The target is phosphopantetheine adenylyltransferase from Thermotoga maritima: MKAVYPGSFDPITLGHVDIIKRALSIFDELVVLVTENPRKKCMFTLEERKKLIEEVLSDLDGVKVDVHHGLLVDYLKKHGIKVLVRGLRAVTDYEYELQMALANKKLYSDLETVFLIASEKFSFISSSLVKEVALYGGDVTEWVPPEVARALNEKLKEGKR

The starting binder is a nanobody, numbered sequentially along its chain: EVQLLESGGGEVQPGGSLRLSCAASGFTISLYNMSWYRQAPGKQREWVSTILVNGNPKYAESVKGRFTISRDNAKNTLYLQMSSLRAEDTAVYYCAKEKSSTNDGDDDDEDDYYWGQGTLVTVKP

Predicted structure:
């Protein structure tokens, strides 16, 4: 069974990697789908995010990385995929995710949204927190893959120039 | 409705100390990463410190060793103990709630959702 795990992944964190690995224990194939939020100023370009995720996930079987512009359900219908995976932090307010799941189901009635509960070890990690801590000189090596830590350092050097 | 009310700001001499408080309502602070930001006149708002859900603190390099973030879950209140204050610490300090709905920590939500009104800290030259 094939599933999609969508997100901005700006950047991908160990929290995201945890969800991906757990989804692969349930589903035969997973598409990690990089989406664009036009209202967000992303640190990494879409192409940079895709390449970085591919590097991070290079040793995992059954995972593919793709990009999509526009409505998520259009991607799902085009590829015949009926399962959407989202991570849920144990302490997170889920009202937004419930509303989105209901809206997506209305647009694509065969769609099921599966929530995977984030492990406690990674539940506090967010891409925004990673970027803030790194920008102000903090150590993020416990929160992101090594490839991402290097990419963050390079982006911060560019911003200083 | 999420509300954040900062207090404890004031005037202080260089080397002095202040304790900032942020009374939170409409949510339980121990369930979210909670942060302090500051904005000096004519500058962009900058991150100061975060207390993670698990209680671990993180600090900007400029304040590490001088500031301590903490919380009192029974009072639903976030604190920033500031010591060894310098002129460059002069700013309006803001309490911030981590953006809600990031169920896996992804950045799908709007950036500026839950800020307090701020409390002014002035360190005399």
């Amino acid at each position: 069974m094939k599933a999609v795990y969508p997100g901005s992944f700006d950047p991908i964190t160990l929290g995201h990697v945890d969800i991906i690995k757990r989804a692969l224990s349930i589903f035969d194939e997973l598409v990690v789908l990089v989406t664009e939020n036009p209202r967000k100023k992303c640190m990494f370009t879409l192409e940079e995010r895709k390449k970085l995720i591919e590097e991070v996930l290079s040793d995992l079987d059954g995972v593919k990385v793709d990009v999509h512009h526009g409505l998520l359900v259009d991607y799902l219908k085009k590829h015949g995929i009926k399962v959407l995976v989202r991570g849920l932090r144990a302490v997170t307010d889920y009202e937004y995710e419930l509303q989105m799941a209901l809206a997506n189901k209305k647009l694509y009635s065969d769609l099921e949204t599966v929530f995977l509960i984030a492990s406690e070890k990674f539940s506090f990690i967010s891409s925004s927190l990673v970027k803030e801590v790194a920008l102000y000189g903090g150590d993020v090596t416990e929160w992101v893959p090594p490839e991402v830590a290097r990419a963050l350092n390079e982006k911060l050097k560019e911003g200083k120039r | 409705e999420v509300q954040l009310l900062e207090s404890g700001g004031g005037e202080v001499q260089p080397g002095g100390s202040l304790r900032l408080s942020c009374a939170a309502s409409g949510f339980t602070i121990s369930l979210y990463n909670m942060s302090w930001y500051r904005q000096a006149p004519g500058k962009q708002r900058e991150w100061v410190s975060t207390i993670l859900v698990n209680g671990n603190p993180k600090y900007a390099e400029s304040v590490k060793g001088r500031f301590t973030i903490s919380r009192d879950n029974a009072k639903n209140t976030l604190y920033l103990q500031m010591s060894s204050l310098r002129a460059e610490d002069t700013a309006v300090y803001y309490c911030a709630k981590e953006k809600s709905s990031t169920n896996d920590g992804d950045d799908d939500d709007e950036d500026d959702y839950y800020w307090g009104q701020g409390t002014l800290v002035t360190v005399k030259p």

All structures and binding changes here are computed predictions, not measurements.

The first step puts glutamine in place of both Asp104 and Gly105, and isoleucine in place of Asp106, in the binder's CDR3. The original residues hydrogen-bond to target Tyr5, Ser8, Phe9, His16 and Ser127. Predicted binding is essentially unchanged, so the starting design remains the reference, the best so far, on which each step builds. The binder shifts: Gln104 bonds to target Ser8, and Ile106 meets target Tyr96 and Met100. Nonpolar contact may offset the lost hydrogen bonds.

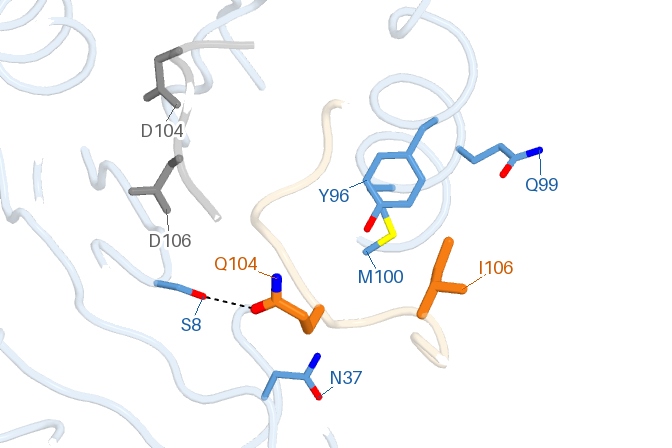
Mutations to Gln104 and Ile106 near target Ser8, Tyr96 and Met100, with old side chains gray, new ones orange and target residues blue. In every panel, a dashed line is a polar contact in that particular model; the text follows the consensus of the predictions, so the two can differ.

Next come isoleucine in place of Val53 and phenylalanine in place of Lys58 in CDR2, with tyrosine for Asn103 and histidine for Glu110 in CDR3. On the target, the old residues respectively graze Phe124, touch Trp143, bond to Gly87's backbone and pair with Arg39. Predicted affinity holds level, and the mutations are dropped. Tyr103 fills a pocket lined by target Gly15, His16, Ile19, Gly87, Arg89 and Ala118, but the binder moves and loses backbone hydrogen bonds elsewhere, perhaps cancelling a gain.

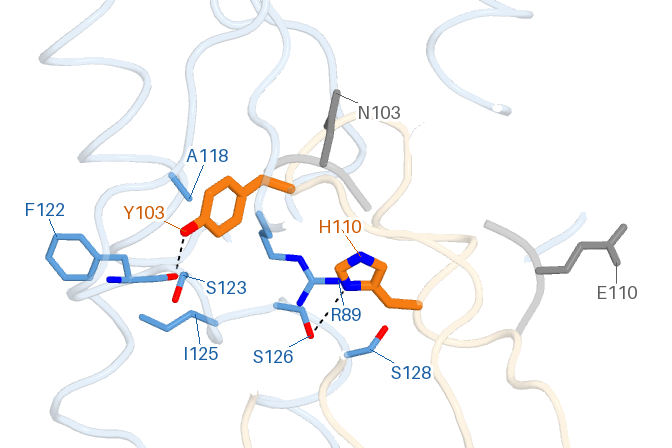
Mutations to Tyr103 and His110, with target Arg89, Ala118, Ser126 and Ser128.

The third step repeats Ile53, Phe58 and His110 and adds aspartate in place of Leu31, a CDR1 residue resting on target Val91. Predicted binding is reduced, and no reliable complex emerges. A charge beside valine is a plausible cost, although the absence of Tyr103 also separates this variant from the previous one.

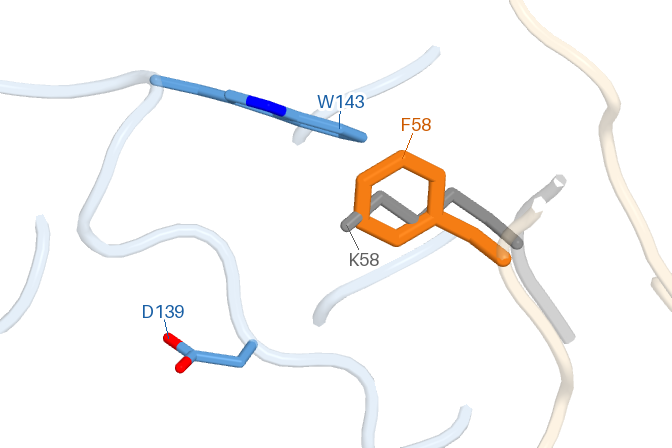
Phenylalanine in place of Lys58, beside target Asp139 and Trp143.

Phe58 is now combined with leucine in place of Asn33 in CDR1 and phenylalanine in place of Asn103. Both asparagines hydrogen-bond to the target backbone, at Phe124 and Gly87 respectively. Predicted affinity decreases sharply, leaving the binder's placement uncertain. Leucine cannot reproduce the side-chain hydrogen bond of Asn33, which may matter, but its effect is not isolated.

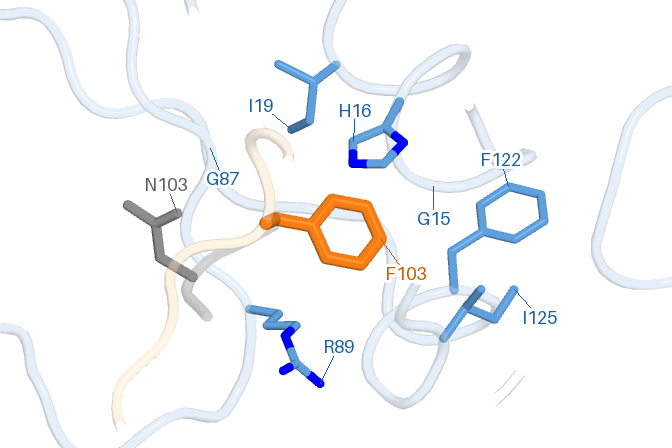
Phenylalanine in place of Asn103, with target His16, Ile19 and Gly87.

A single CDR3 mutation follows, glutamine in place of Asp111, which has no persistent target contact. The change is computed to be neutral and is not kept. Gln111 finds no lasting partner either; although the binder shifts, this charge appears to matter little.

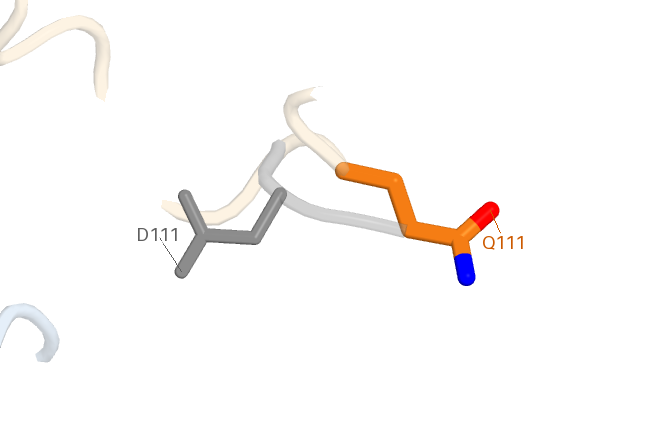
Glutamine in place of Asp111, with no target residue close enough to show.

The sixth step puts tryptophan in place of both Leu52 and Asp109, again with phenylalanine for Asn103. Leu52, in CDR2, lies against target Phe124, and the backbone of Asp109 bonds to target Lys40. The set is computed to be strongly unfavorable. Two bulky indole rings may be hard to accommodate, but there is no dependable structure to confirm this.

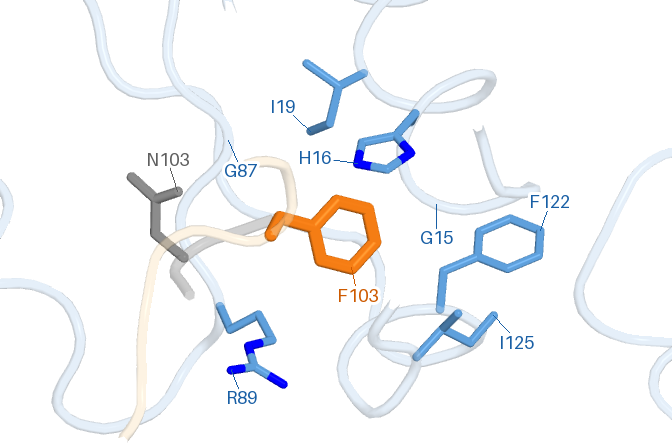
The mutation to Phe103, shown with target Gly15, Ile19 and Arg89.

Within CDR3, arginine goes in place of Ser101, histidine in place of Asp104 and tryptophan in place of Asp107. Ser101 only brushes the target, whereas Asp104 bonds to target Tyr5, and Asp107 to target Ser128 and Lys131. Predicted binding is greatly reduced. The new contacts are unresolved; losing two carboxylates while enlarging three side chains could disrupt the loop's polar network.

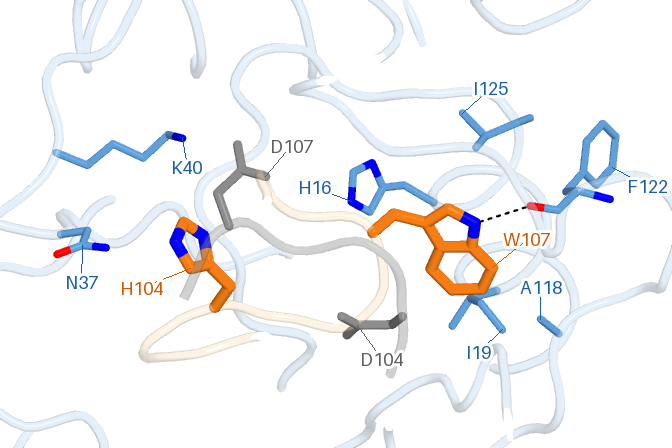
Mutations to Trp107 and His104, with target His16, Ile19, Asn37 and Lys40.

The next variant has serine in place of Asn54, tyrosine for Thr102, serine for Asp108 and glutamate for Asp109. Their original target partners are, in order, Phe124, Thr92 (faintly), the trio of Ser8, Asn37 and Arg86, and Lys40. Predicted affinity decreases steeply, with no trustworthy geometry. Removing the salt bridge from Asp108 to target Arg86 is one possible cause among several.

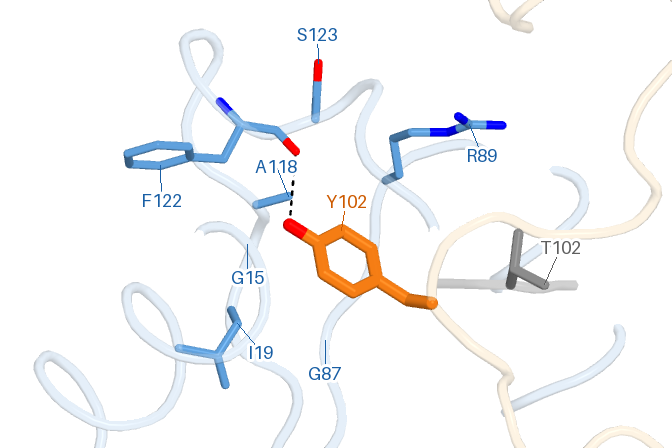
Tyrosine in place of Thr102, with target Ile19, Arg89 and Ala118.

The ninth step tries asparagine in place of Tyr32, lysine in place of Ser101 and glutamate in place of Asp104. The first two old residues skim target Val91 to Asp93, while Asp104 contacts target Tyr5, His16 and Gly87. Predicted binding is about the same, and the reference stands. In a shifted arrangement, Glu104 bonds to target Ser127 and Lys101 approaches the like-charged target Lys40. Gains and losses seem to balance.

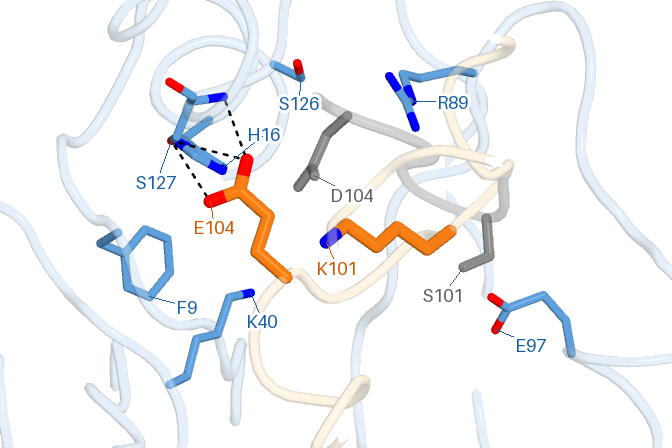
Mutations to Glu104 and Lys101, with target Lys40 and Ser127.

Glycine then goes in place of both Leu31 and Ser101, with glutamate in place of Asn33. This alters the contact with target Val91 and the hydrogen bond to target Phe124. The combination is computed to be highly unfavorable and cannot be placed with confidence. Glycines may loosen the loops, and glutamate lacks asparagine's side-chain hydrogen-bond donor.

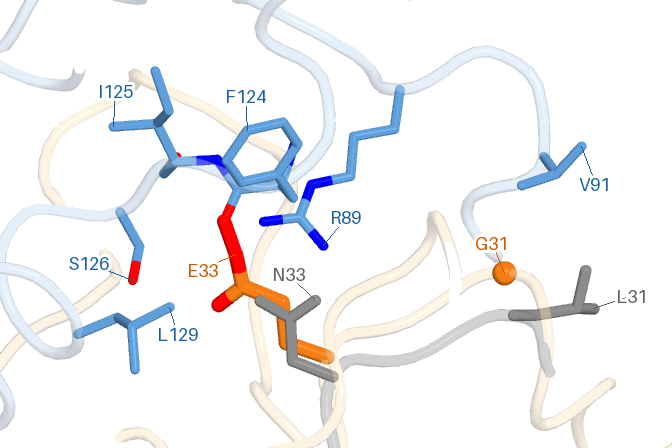
Mutations to Glu33 and Gly31, with target Val91, Phe124 and Leu129.

The eleventh step puts serine in place of Thr102, tyrosine in place of Asn103, proline in place of Asp108 and methionine in place of Tyr113. Asn103 bonds to target Gly87 and Asp108 pairs with target Arg86; the other two make little contact. Predicted binding is improved, and this variant becomes the reference. Tyr103 enters the target pocket around Ile19, Ser102 meets target Tyr96, Pro108 touches target Arg39, and Met113 has no steady partner. As the binder shifts, Asp104 takes over the salt bridge to target Arg86. Filling the pocket while retaining that charge pairing may explain the gain, though no single mutation can be credited.

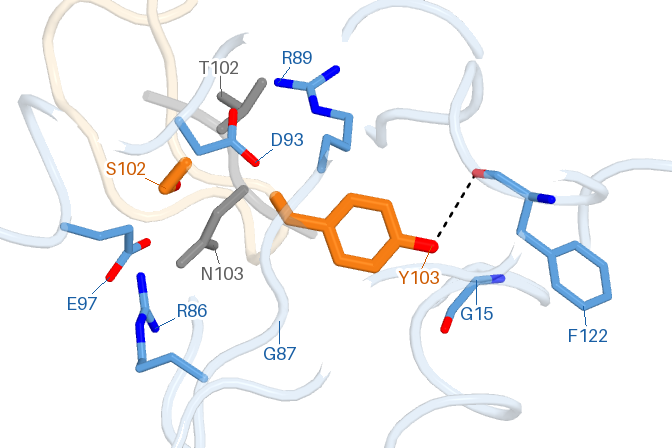
Mutations to Tyr103 and Ser102, with target Gly15, Arg86, Gly87 and Asp93.

On this background come threonine in place of Asn33, valine in place of Asp107, and aspartate in place of both Pro108 and Glu110. Asn33 bonds to target Phe124, and the three CDR3 residues touch target Tyr96, Arg39 and Lys40, respectively. A large decrease in predicted affinity follows, without a reliable structure. The shorter side chains at 33 and 110 may fail to reach their polar partners.

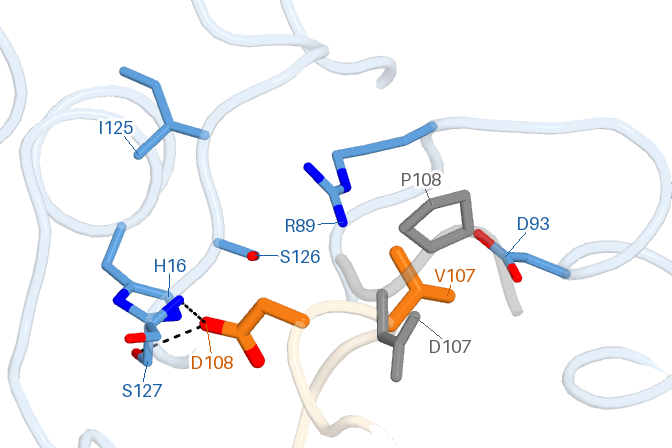
Mutations to Asp108 and Val107, with target His16, Arg89 and Ser127.

Step thirteen puts phenylalanine in place of both Lys58 and Tyr103, and threonine in place of Ser102. Lys58 contacts target Asp139 and Trp143, Ser102 touches target Tyr96, and Tyr103 bonds to the backbone of target Gly15. Predicted affinity increases greatly, and all three mutations are carried forward. Phe58 lies against target Glu142 and Trp143, while Phe103 adds close contact with target His16 and Ser123. Binder Asn33 and Thr50 also settle onto target Leu129. Better nonpolar packing is the likely reason. Both phenylalanines also appear in step four, so their effect seems to depend on the surrounding sequence.

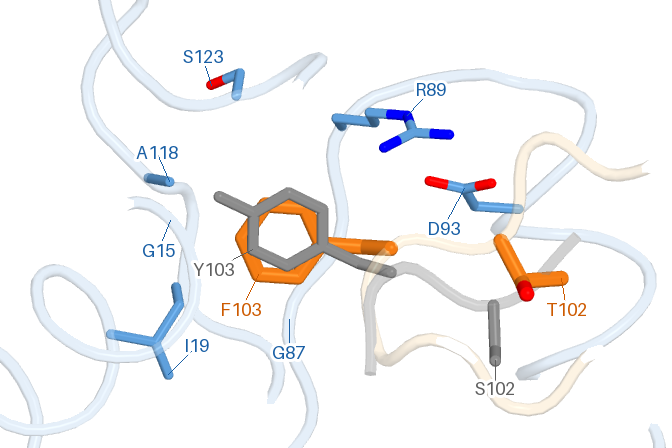
Mutations to Phe103 and Thr102, with target Ile19, Asp93, Ala118 and Ser123.

Serine in place of Thr102, which rests on target Tyr96, is then tested alone. Predicted binding is effectively unchanged, and threonine stays. Ser102 makes a backbone hydrogen bond to target Arg89. The threonine methyl group thus seems dispensable, pointing to one or both phenylalanines as the source of the previous gain.

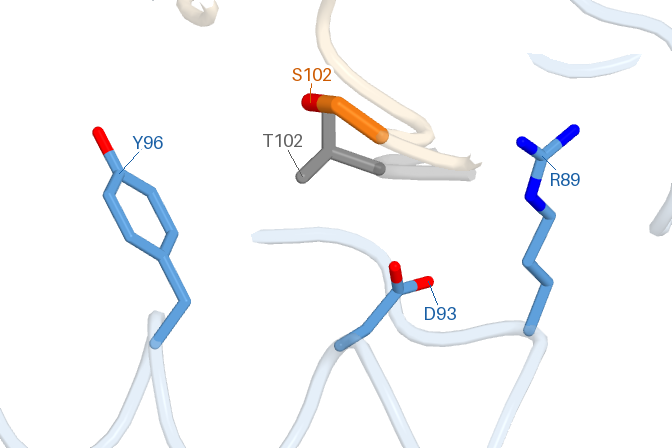
Serine in place of Thr102, with target Arg89, Asp93 and Tyr96.

Another single mutation puts leucine in place of Pro108, which touches target Arg39. It is computed to be favorable and joins the reference. Leu108 lies against target Tyr96, and neighboring Asp107 gains contact with target Lys40. Leucine's branched hydrocarbon probably suits the aromatic ring, and releasing proline's backbone constraint may help the loop settle.

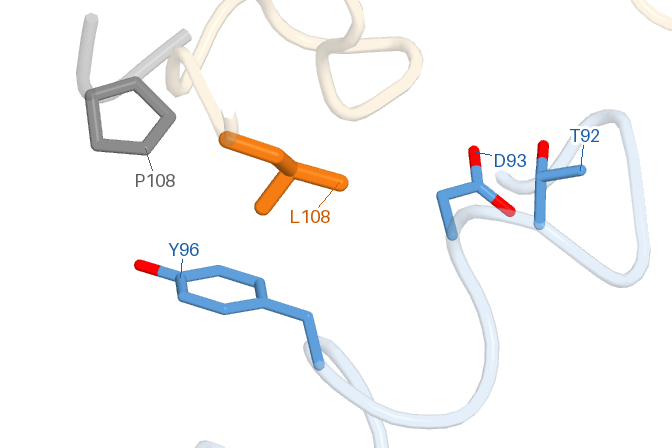
Leucine in place of Pro108, with target Thr92, Asp93 and Tyr96.

Next are asparagine in place of Thr102, glutamate for Phe103, histidine for Gly105 and glutamine for Asp107. In the reference, Thr102 touches target Asp93, Tyr96 and Glu97, Phe103 fills the pocket, and the other two engage target Lys40. Predicted binding is severely reduced. Glu103 sits outside the pocket by target Lys40, and binder Asp104 loses its bond to target Tyr5. A carboxylate probably cannot replace the ring in that partly nonpolar site, though the other mutations may contribute.

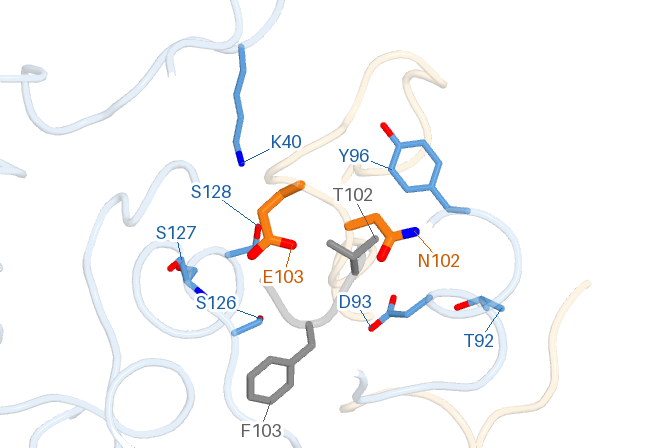
Mutations to Glu103 and Asn102, with target Lys40, Asp93, Tyr96 and Ser127.

Step seventeen puts tryptophan in place of Leu108, the residue lying on target Tyr96. Predicted affinity decreases sharply, and no convincing complex forms. Since this mutation stands alone, the loss belongs to it; the rigid indole is probably too large for a position that accommodates leucine.

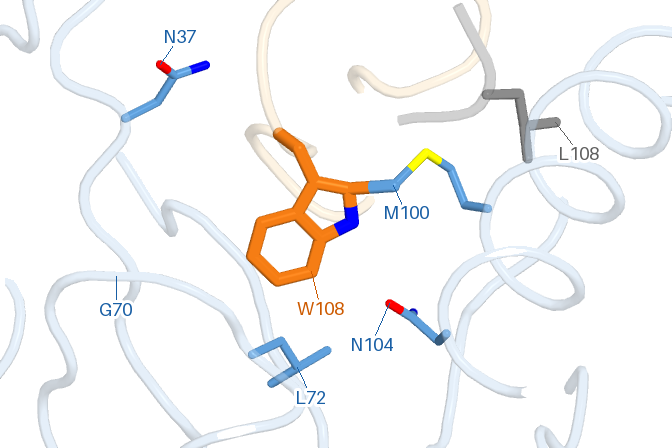
Tryptophan in place of Leu108, with target Asn37, Leu72 and Met100.

The best design comes from step fifteen and carries Phe58, Phe103, Leu108 and Met113, with predicted binding greatly improved over the start: EVQLLESGGGEVQPGGSLRLSCAASGFTISLYNMSWYRQAPGKQREWVSTILVNGNPFYAESVKGRFTISRDNAKNTLYLQMSSLRAEDTAVYYCAKEKSSTFDGDDLDEDDMYWGQGTLVTVKP

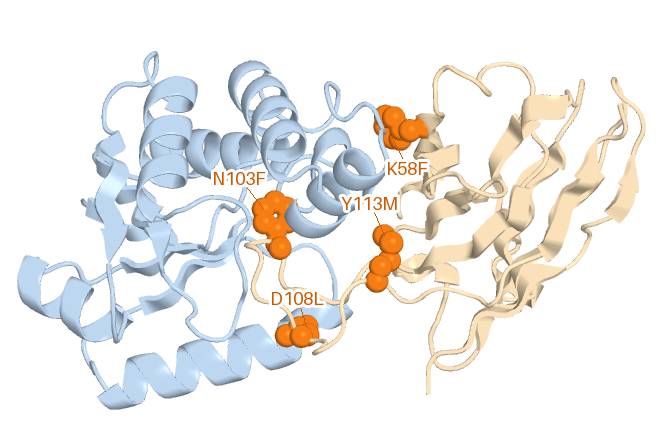
The whole final complex, with the target pale blue, the binder pale orange and side chains that differ from the start as orange spheres.

For this target, the predictions favor an aromatic ring at binder position 103, phenylalanine in the best design, seated among target Gly15, His16, Ile19, Gly87, Arg89 and Ala118. They favor it together with phenylalanine at 58 against target Trp143, although the two contributions are never separated. Position 108 does best with a medium-sized aliphatic side chain on target Tyr96, the only gain traced to a single mutation. Position 102 accepts serine or threonine, and the value of Met113, which ends up beside target Glu132, is not tested alone.

Polar contacts surround this packing in the favored model. Binder Asn33 bonds to the backbone of target Phe124, Asp104 and Asp106 pair with target Arg86, and Asp107 pairs with target Lys40. Framework residues Tyr37, Arg45, Trp47 and Trp115, never varied, gather around target Tyr136.

The predictions argue most directly against tryptophan at 108. They also suggest avoiding a negative charge at 103 and keeping Asn33 and Asp107: every variant that breaks these rules has much lower predicted affinity, though always alongside other mutations.